User: How does this nanobody sit on its target, ribosomal silencing factor RsfS from an unclassified Candidatus Omnitrophota?

Target: MAAKKKVTLGKTITGKEKALKILSFALGKKAQDPIIIDIRSLSHFCDYFILCSGTSQRHARAIYEEVIKSSKKNKIGIHHCENDSSSSWLLVDYYDIIMHIFTEESREFYGIERLWREAKRIRIPKKVLGNTEFNS

Starting design: QVQLQESGGGLVQPGGSLRLSCAASGSTSNIIAMGWYRQDPGKGRELVALISWNGKTKYAGSVKGRFTISRDNAKNTVYLEMSSLKPEDTAVYYCNAKPFGGSLRLENFWGQGTQVTVSS

Modelled complex:
């Protein structure tokens, strides 16, 4: 009763809940500065972008590898992955969701969250971020 | 659906200056970076300079302090001001645009290339 069973979670999920689940994999590897951008009004091919940062190229790659591994374990289908080690920008495409993992320097340089400033941001619940005070 | 038109290449003496221009047309609203790469025969393209849509700049170490990239947002045009040119700057210079969309890939669009020759 007191122990919640997580084993039965992770059945078919879509949309915002899917994006939050994928983000949780990256947060498990201490991904920084996460955001989820709702681009449904701006794109015919994709519903959400997830952005996060690694503190180094090595950390960004570790996040990327964890996200792929956890997605497979949780049966979340991956369409395409791109790892351009020279650009410090990594991408995991789930059809309706695209996760972007940057080094902090590349994220600042490309500034894609500012490019999509007018798009709605999805609130990230406290439980996804863990037991933190950042959800206020 | 992004077209890039380069201009401004040519022959110049060492120590001289040139200004390259690259005008972007077509579906330009999703371009997040533009800039210049260069290529010697038989080698791969190497970065020279990039400018992001929000004005951040990045340069190859070999050109820092001599080259300046800038953008005219009203004209969708990027410029490369090249000064203190050296013979090793001789190359074909390619305009590059990096679009961002729902694509699975980080795509690059390329211009046709413009020759820069630095010789006495």
């Amino acid at each position: 009763m007191a122990a919640k069973k997580k084993v039965t979670l992770g059945k078919t999920i879509t949309g915002k809940e899917k994006a939050l689940k994928i983000l949780s994999f990256a947060l498990g590897k201490k991904a920084q500065d996460p955001i989820i951008i709702d681009i449904r009004s701006l794109s015919h091919f994709c519903d959400y972008f997830i952005l996060c940062s690694g503190t180094s190229q090595r950390h960004a790659r570790a996040i990327y590898e964890e996200v792929i591994k956890s997605s497979k374990k949780n049966k979340i289908g991956i369409h395409h992955c791109e790892n351009d080690s020279s650009s410090s920008w990594l991408l995991v495409d789930y059809y309706d969701i695209i996760m972007h993992i940057f080094t902090e320097e590349s994220r600042e340089f490309y500034g894609i969250e500012r490019l999509w400033r007018e798009a709605k941001r999805i609130r990230i619940p406290k439980k996804v971020l863990g037991n933190t005070e950042f959800n206020s | 659906q992004v077209q890039l038109q380069e201009s401004g290449g040519g022959l110049v003496q060492p120590g001289g200056s040139l200004r390259l221009s690259c005008a972007a047309s077509g579906s330009t609203s999703n371009i997040i970076a533009m800039g210049w790469y260069r290529q010697d025969p038989g080698k791969g393209r190497e970065l020279v300079a990039l400018i992001s849509w929000n004005g951040k700049t990045k340069y190859a170490g070999s050109v820092k302090g001599r080259f300046t990239i800038s953008r005219d947002n009203a004209k969708n045009t990027v410029y490369l001001e090249m000064s203190s040119l050296k013979p090793e700057d001789t190359a074909v210079y390619y305009c590059n645009a990096k679009p961002f969309g729902g694509s699975l890939r980080l795509e690059n669009f390329w211009g046709q290339g413009t020759q820069v020759t630095v010789s006495s």

Expert: All structures here are computed, and every verdict on binding is a prediction from a modeled interface, not a measurement. Numbering runs sequentially along each chain, with no antibody scheme.

CDR2 surrounds target F109 with binder L50, S52, K56 and K58, while binder S52 and W53 hydrogen-bond to the backbone of target F109 and Y110, respectively. CDR1's I32 and A33 rest against target Y110. In CDR3, F100 nestles among target F49, W89, H100, I112 and W116.

User: With that as the incumbent, what do the binder edits I32->L, G102->P and S103->T do?

Expert: I32 touches target W89 and Y110; the other two have no steady partner. The mutant ties in silico, so the incumbent stays. L32 adds target I112 and L115, and P102 grazes target F45, but the extra contacts bring no net gain.

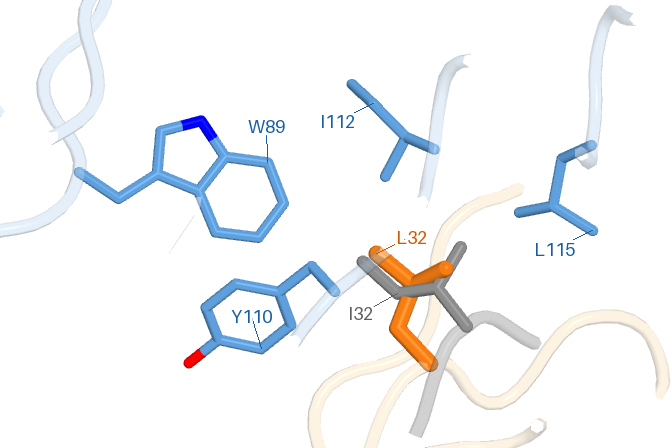
I32->L, with the old side chain gray, the new one orange, and target W89, Y110, I112 and L115 blue. These views use one predicted model apiece and draw its polar contacts as dashes; the text counts only contacts that most of the models share.

User: What about A33->Y, F100->Y and L104->S?

Expert: A33 meets target Y110, F100 the aromatic cluster, and L104 target D93. This mutant underperforms in silico and has no reliable pose. Tyrosine may crowd position 33 or bring an awkward hydroxyl into the cluster.

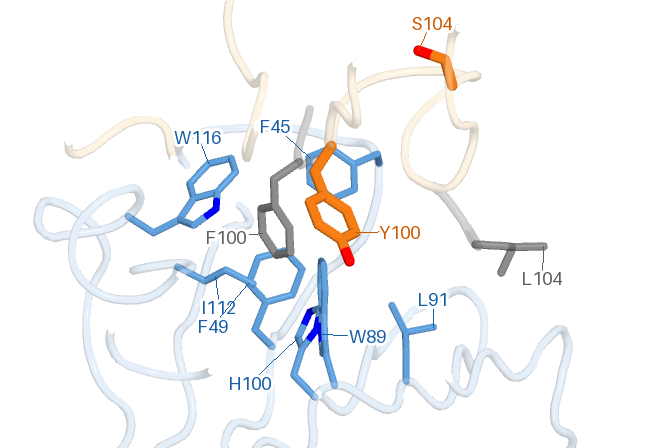
F100->Y and L104->S, with target F49, W89, L91 and W116.

User: And S52->E, W53->L and L106->K?

Expert: S52 and W53 make the backbone hydrogen bonds, and L106 lies against target E82 and W89. In silico, the mutant underperforms by a wide margin. Its placement is uncertain, but replacing both hydrogen-bonding residues plausibly disrupts CDR2's fit.

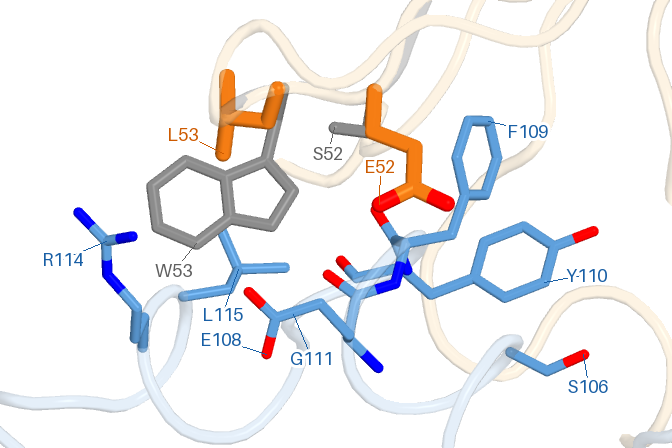
W53->L and S52->E laid onto the incumbent's pose, near target F109, Y110 and R114.

User: How do S52->L, F100->Y and S103->N fare?

Expert: S52 bonds to target F109, F100 sits in the cluster, and S103 has no steady contact. The combination underperforms heavily in silico, with no trustworthy pose. Leucine lacks serine's hydroxyl and needs more room, which may contribute.

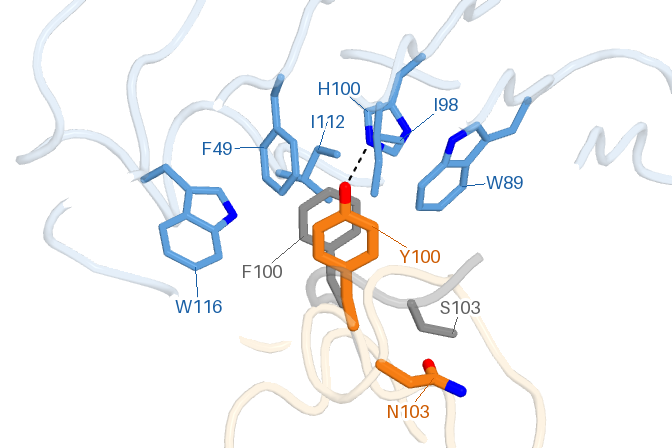
F100->Y and S103->N, with target F49, W89, I98 and H100.

User: What happens with S52->Y, K56->R, F100->L and L106->F?

Expert: Besides the contacts of S52 and F100, these involve K56's salt bridge to target E108 and L106's contact with target E82 and W89. The mutant greatly underperforms in silico. No dependable pose emerges, perhaps because CDR2 and CDR3 are disturbed together.

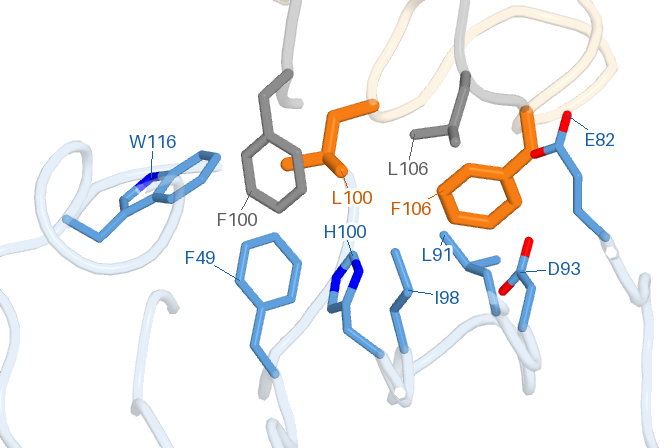
F100->L and L106->F, with target F49, E82, L91 and W116.

User: What about I32->V, N54->L and L104->I?

Expert: I32 touches target W89 and Y110, N54 skims the target around R114, and L104 meets target D93. This mutant outperforms in silico and becomes the incumbent. V32 contacts target W89 and I112, L54 settles against target R114, and I104 only brushes target L91 and D93. Leucine may suit the hydrocarbon stretch of that arginine, though no edit is tested alone.

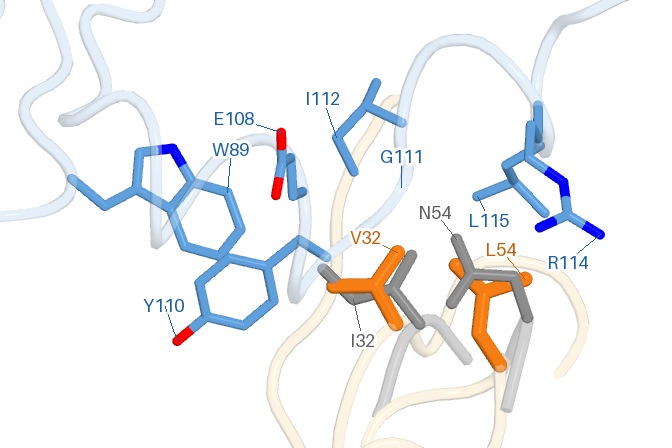
I32->V and N54->L, with target W89, I112 and R114.

User: And L50->V, L54->R and F100->H?

Expert: L50 rests on target F109, L54 on target R114, and F100 in the cluster. The result underperforms in silico. V50 keeps its contact, while R54 forms a salt bridge with target E108 but approaches the like charge of target R114. The binder's new histidine touches target F45, L115 and W116, leaving most of the cluster. Repulsion and lost nonpolar packing could both matter.

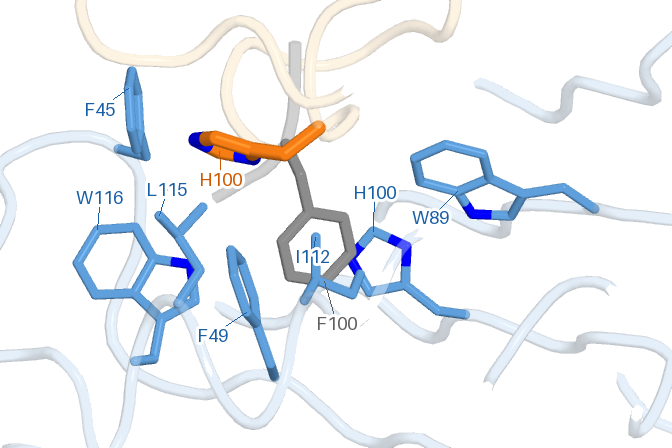
F100->H, with target F45, W89, L115 and W116.

User: What do K56->L, G102->D, S103->G and I104->V do?

Expert: K56 lies against target E108 and F109; the others make only glancing contacts, including target F45, I98 and L91. In silico this set outperforms the incumbent and is carried forward. L56 keeps both partners, D102 leans on target F45, and G103's backbone hydrogen-bonds to target H100. Glycine's flexibility may help the loop approach, but the credit is shared.

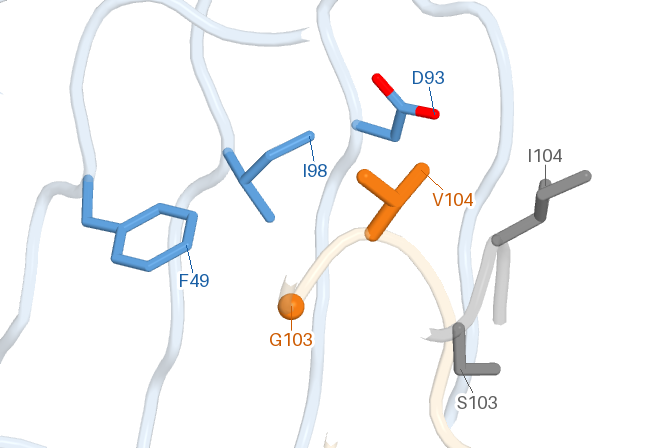
S103->G and I104->V, with the old binder laid onto the new pose, near target F49, D93 and I98.

User: How about V32->W, A33->M, L50->F and V104->I?

Expert: V32 touches target W89 and Y110, A33 target Y110, and L50 target F109, while V104 grazes the target around L91. The mutant underperforms sharply in silico and cannot be placed reliably. Every side chain grows, so crowding against those rings is a reasonable guess.

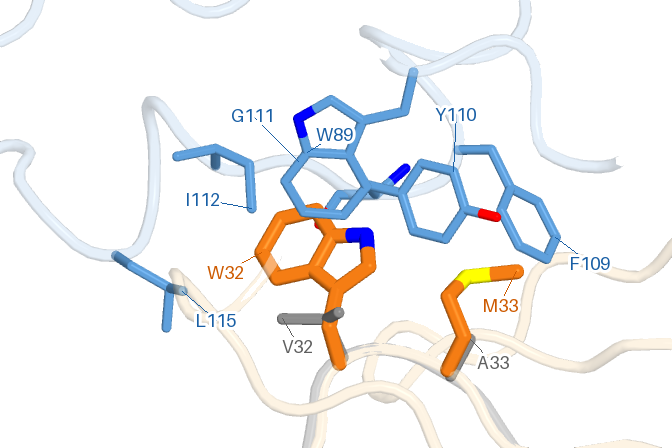
V32->W and A33->M laid onto the incumbent's pose, near target W89, F109 and Y110.

User: And T57->S, F100->A, G103->P and R105->V?

Expert: T57 brushes target F109, F100 fills the cluster, G103 bonds to target H100, and R105 pairs with target E82. Together the edits underperform in silico. The pose shifts, A100 keeps only target W89, and the hydrogen bond and salt bridge disappear. P103 reaches target I39, C46, F49 and W116, apparently too little compensation.

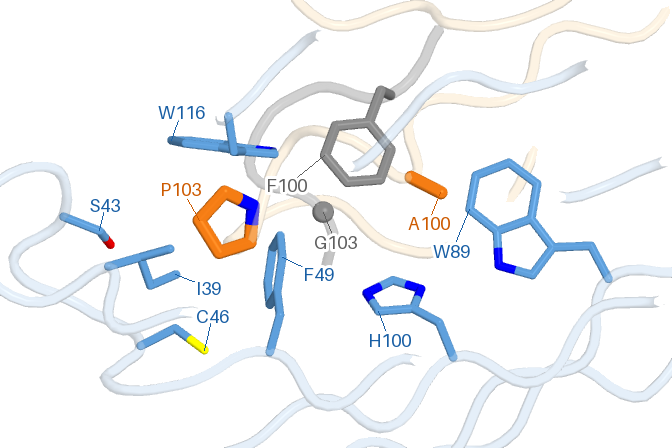
F100->A and G103->P, with target C46, F49, W89 and W116.

User: What about K58->R, P99->A and L106->P?

Expert: K58 rests on target F109, and P99 has no steady partner. L106 touches target W89, L91 and E82, with a backbone hydrogen bond to the last. The mutant outperforms in silico, making it the new incumbent. R58 adds a salt bridge to target E105 and a hydrogen bond to target S106. P106 sits against target W89, L91 and H100, and binder V104 gains target C46 and F49. Arginine's broader hydrogen-bonding group and a reshaped CDR3 may both help.

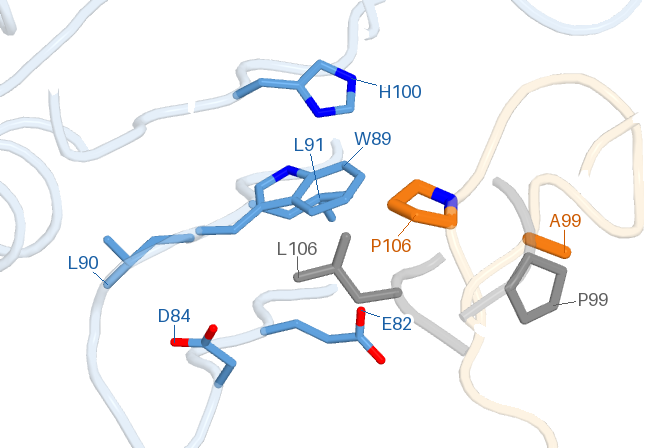
L106->P and P99->A, with target E82, W89, L91 and H100.

User: How do A33->V, K98->R and V104->G compare?

Expert: A33 meets target Y110, K98 target W89, and V104 target I39, C46, F49 and I98. They come out about level in silico and are not kept. V33 adds target F109 and R98 pairs with target E82, but G104 only skims its patch and binder R58 loses its salt bridge. Gains and losses seem to cancel.

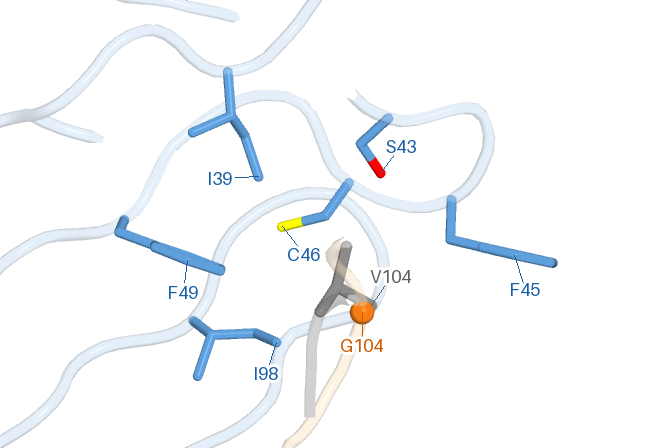
V104->G, with target I39, C46, F49 and I98.

User: And S52->L, K98->D and P106->D?

Expert: S52 bonds to target F109, while K98 and P106 both touch target W89. This mutant underperforms severely in silico, without a credible pose. Beyond the lost serine, the aspartates would probably sit poorly on a largely nonpolar surface near acidic target E82.

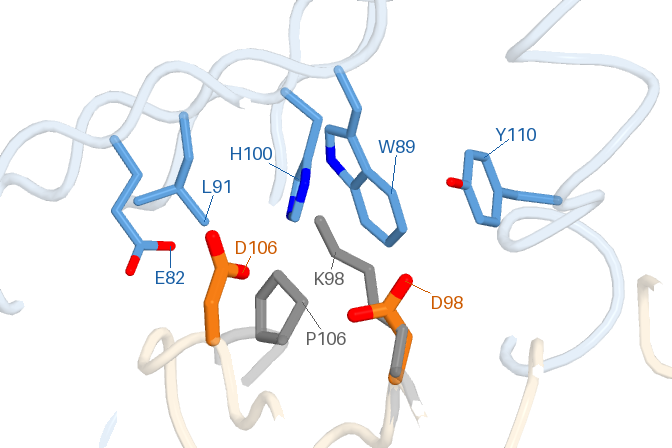
P106->D and K98->D laid onto the incumbent's pose, near target E82, W89 and L91.

User: What happens with L50->N, I51->V and L56->F?

Expert: All three touch target F109, I51 only faintly, and L56 also meets target E108. The mutant roughly matches the incumbent in silico and does not replace it. Those contacts persist, and binder R58 gains a hydrogen bond to target Y110. These positions appear to tolerate some variety.

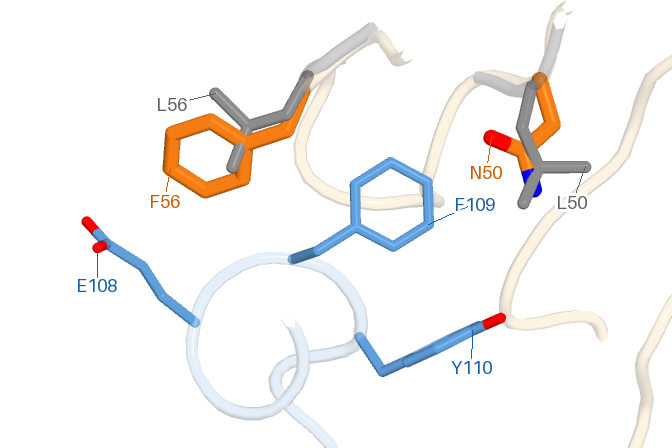
L56->F and L50->N, with target E108, F109 and Y110.

User: What about A33->I, L50->G and T57->Y?

Expert: A33 lies against target Y110, and L50 against target F109, which T57 grazes. In silico, the mutant underperforms by a large margin. I33 touches both rings, but G50 hardly reaches target F109 and Y57 adds nothing. Binder R58 loses its salt bridge, and binder V104 loses target I98. Removing the side chain at 50 while enlarging 33 may unsettle the fit.

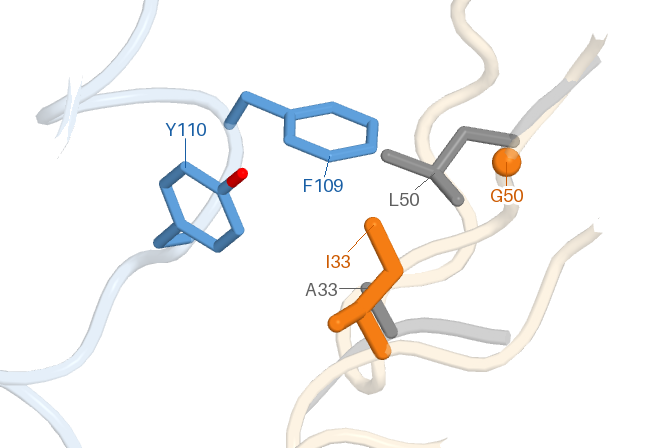
A33->I and L50->G, with target F109 and Y110.

User: And S52->N, R58->D and R105->F?

Expert: S52 bonds to target F109; R58 and R105 form salt bridges with target E105 and D93, respectively. The trio greatly underperforms in silico. N52 preserves the hydrogen bond, and F105 spreads over target H80, L91, D93 and I98, but both salt bridges vanish. Lost charge pairing is a likely cause, especially with aspartate now near target E105.

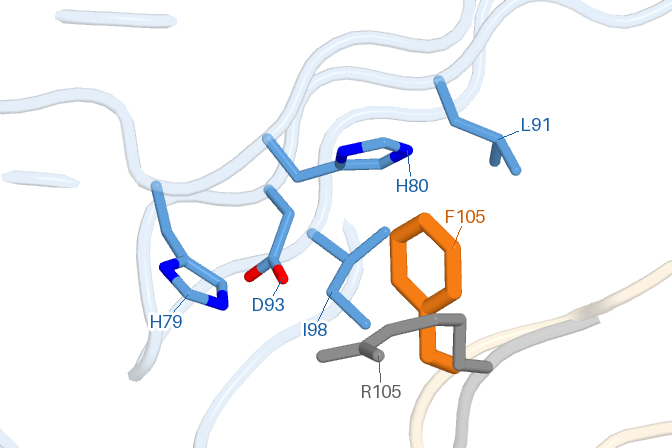
R105->F, with target H80, L91, D93 and I98.

User: How do I51->F, L54->Y, V104->S and P106->V fare?

Expert: I51 brushes target F109, L54 meets target R114, V104 covers the patch around target C46, and P106 touches target W89, L91 and H100. The mutant underperforms heavily in silico. Y54 gains a hydrogen bond to target G111's backbone, but binder W53 loses its own, and binder R58 its salt bridge. S104 keeps only target C46, and V106 loses target H100. The new bond seems outweighed by disruption across both loops.

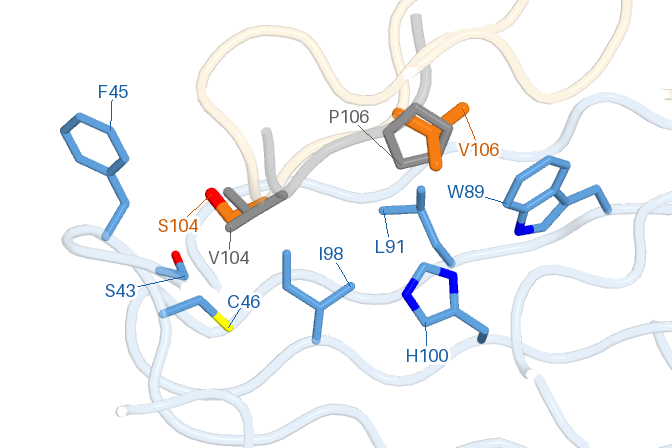
V104->S and P106->V, with target C46, W89, L91 and H100.

User: Which design is best overall?

Expert: The incumbent carrying I32->V, N54->L, K56->L, K58->R, P99->A, G102->D, S103->G, L104->V and L106->P. It far outperforms the start in silico, with a confidently predicted interface.

Final design: QVQLQESGGGLVQPGGSLRLSCAASGSTSNIVAMGWYRQDPGKGRELVALISWLGLTRYAGSVKGRFTISRDNAKNTVYLEMSSLKPEDTAVYYCNAKAFGDGVRPENFWGQGTQVTVSS

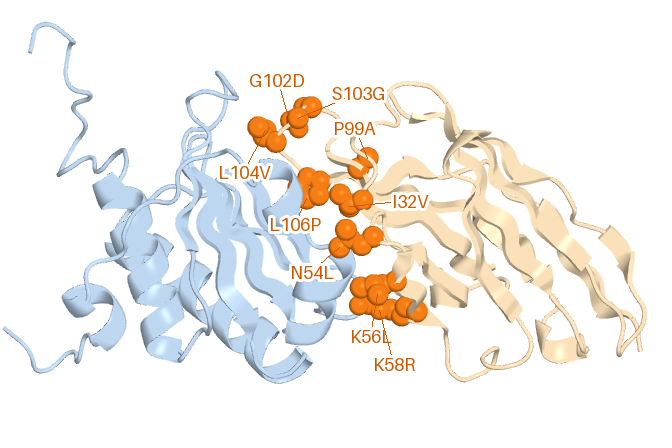
The whole final complex, target pale blue and binder pale orange, with side chains that differ from the start as orange spheres.

User: What does this target want from a binder?

Expert: Since edits come in groups, single-position preferences are inferences. Around target F109 and Y110, the predictions favor binder S52 and W53 for backbone hydrogen bonds, a small residue at 33, and moderate bulk at 32 and 50. Binder L54 suits target R114, and leucine or phenylalanine serves at binder position 56.

In CDR3, they favor F100 among target W89, H100, I112 and W116; every mutant replacing it underperforms. Binder P106 lies on target W89 and L91, and binder V104, beside a flexible G103, covers target C46 and F49, though that contact appears tradable. Binder R58 and R105 complement acidic target E105 and D93.

The predictions disfavor replacing binder S52, crowding positions 32 and 33, removing the side chain at 50, and putting acids at 58, 98 or 106, near the target's own negative charges.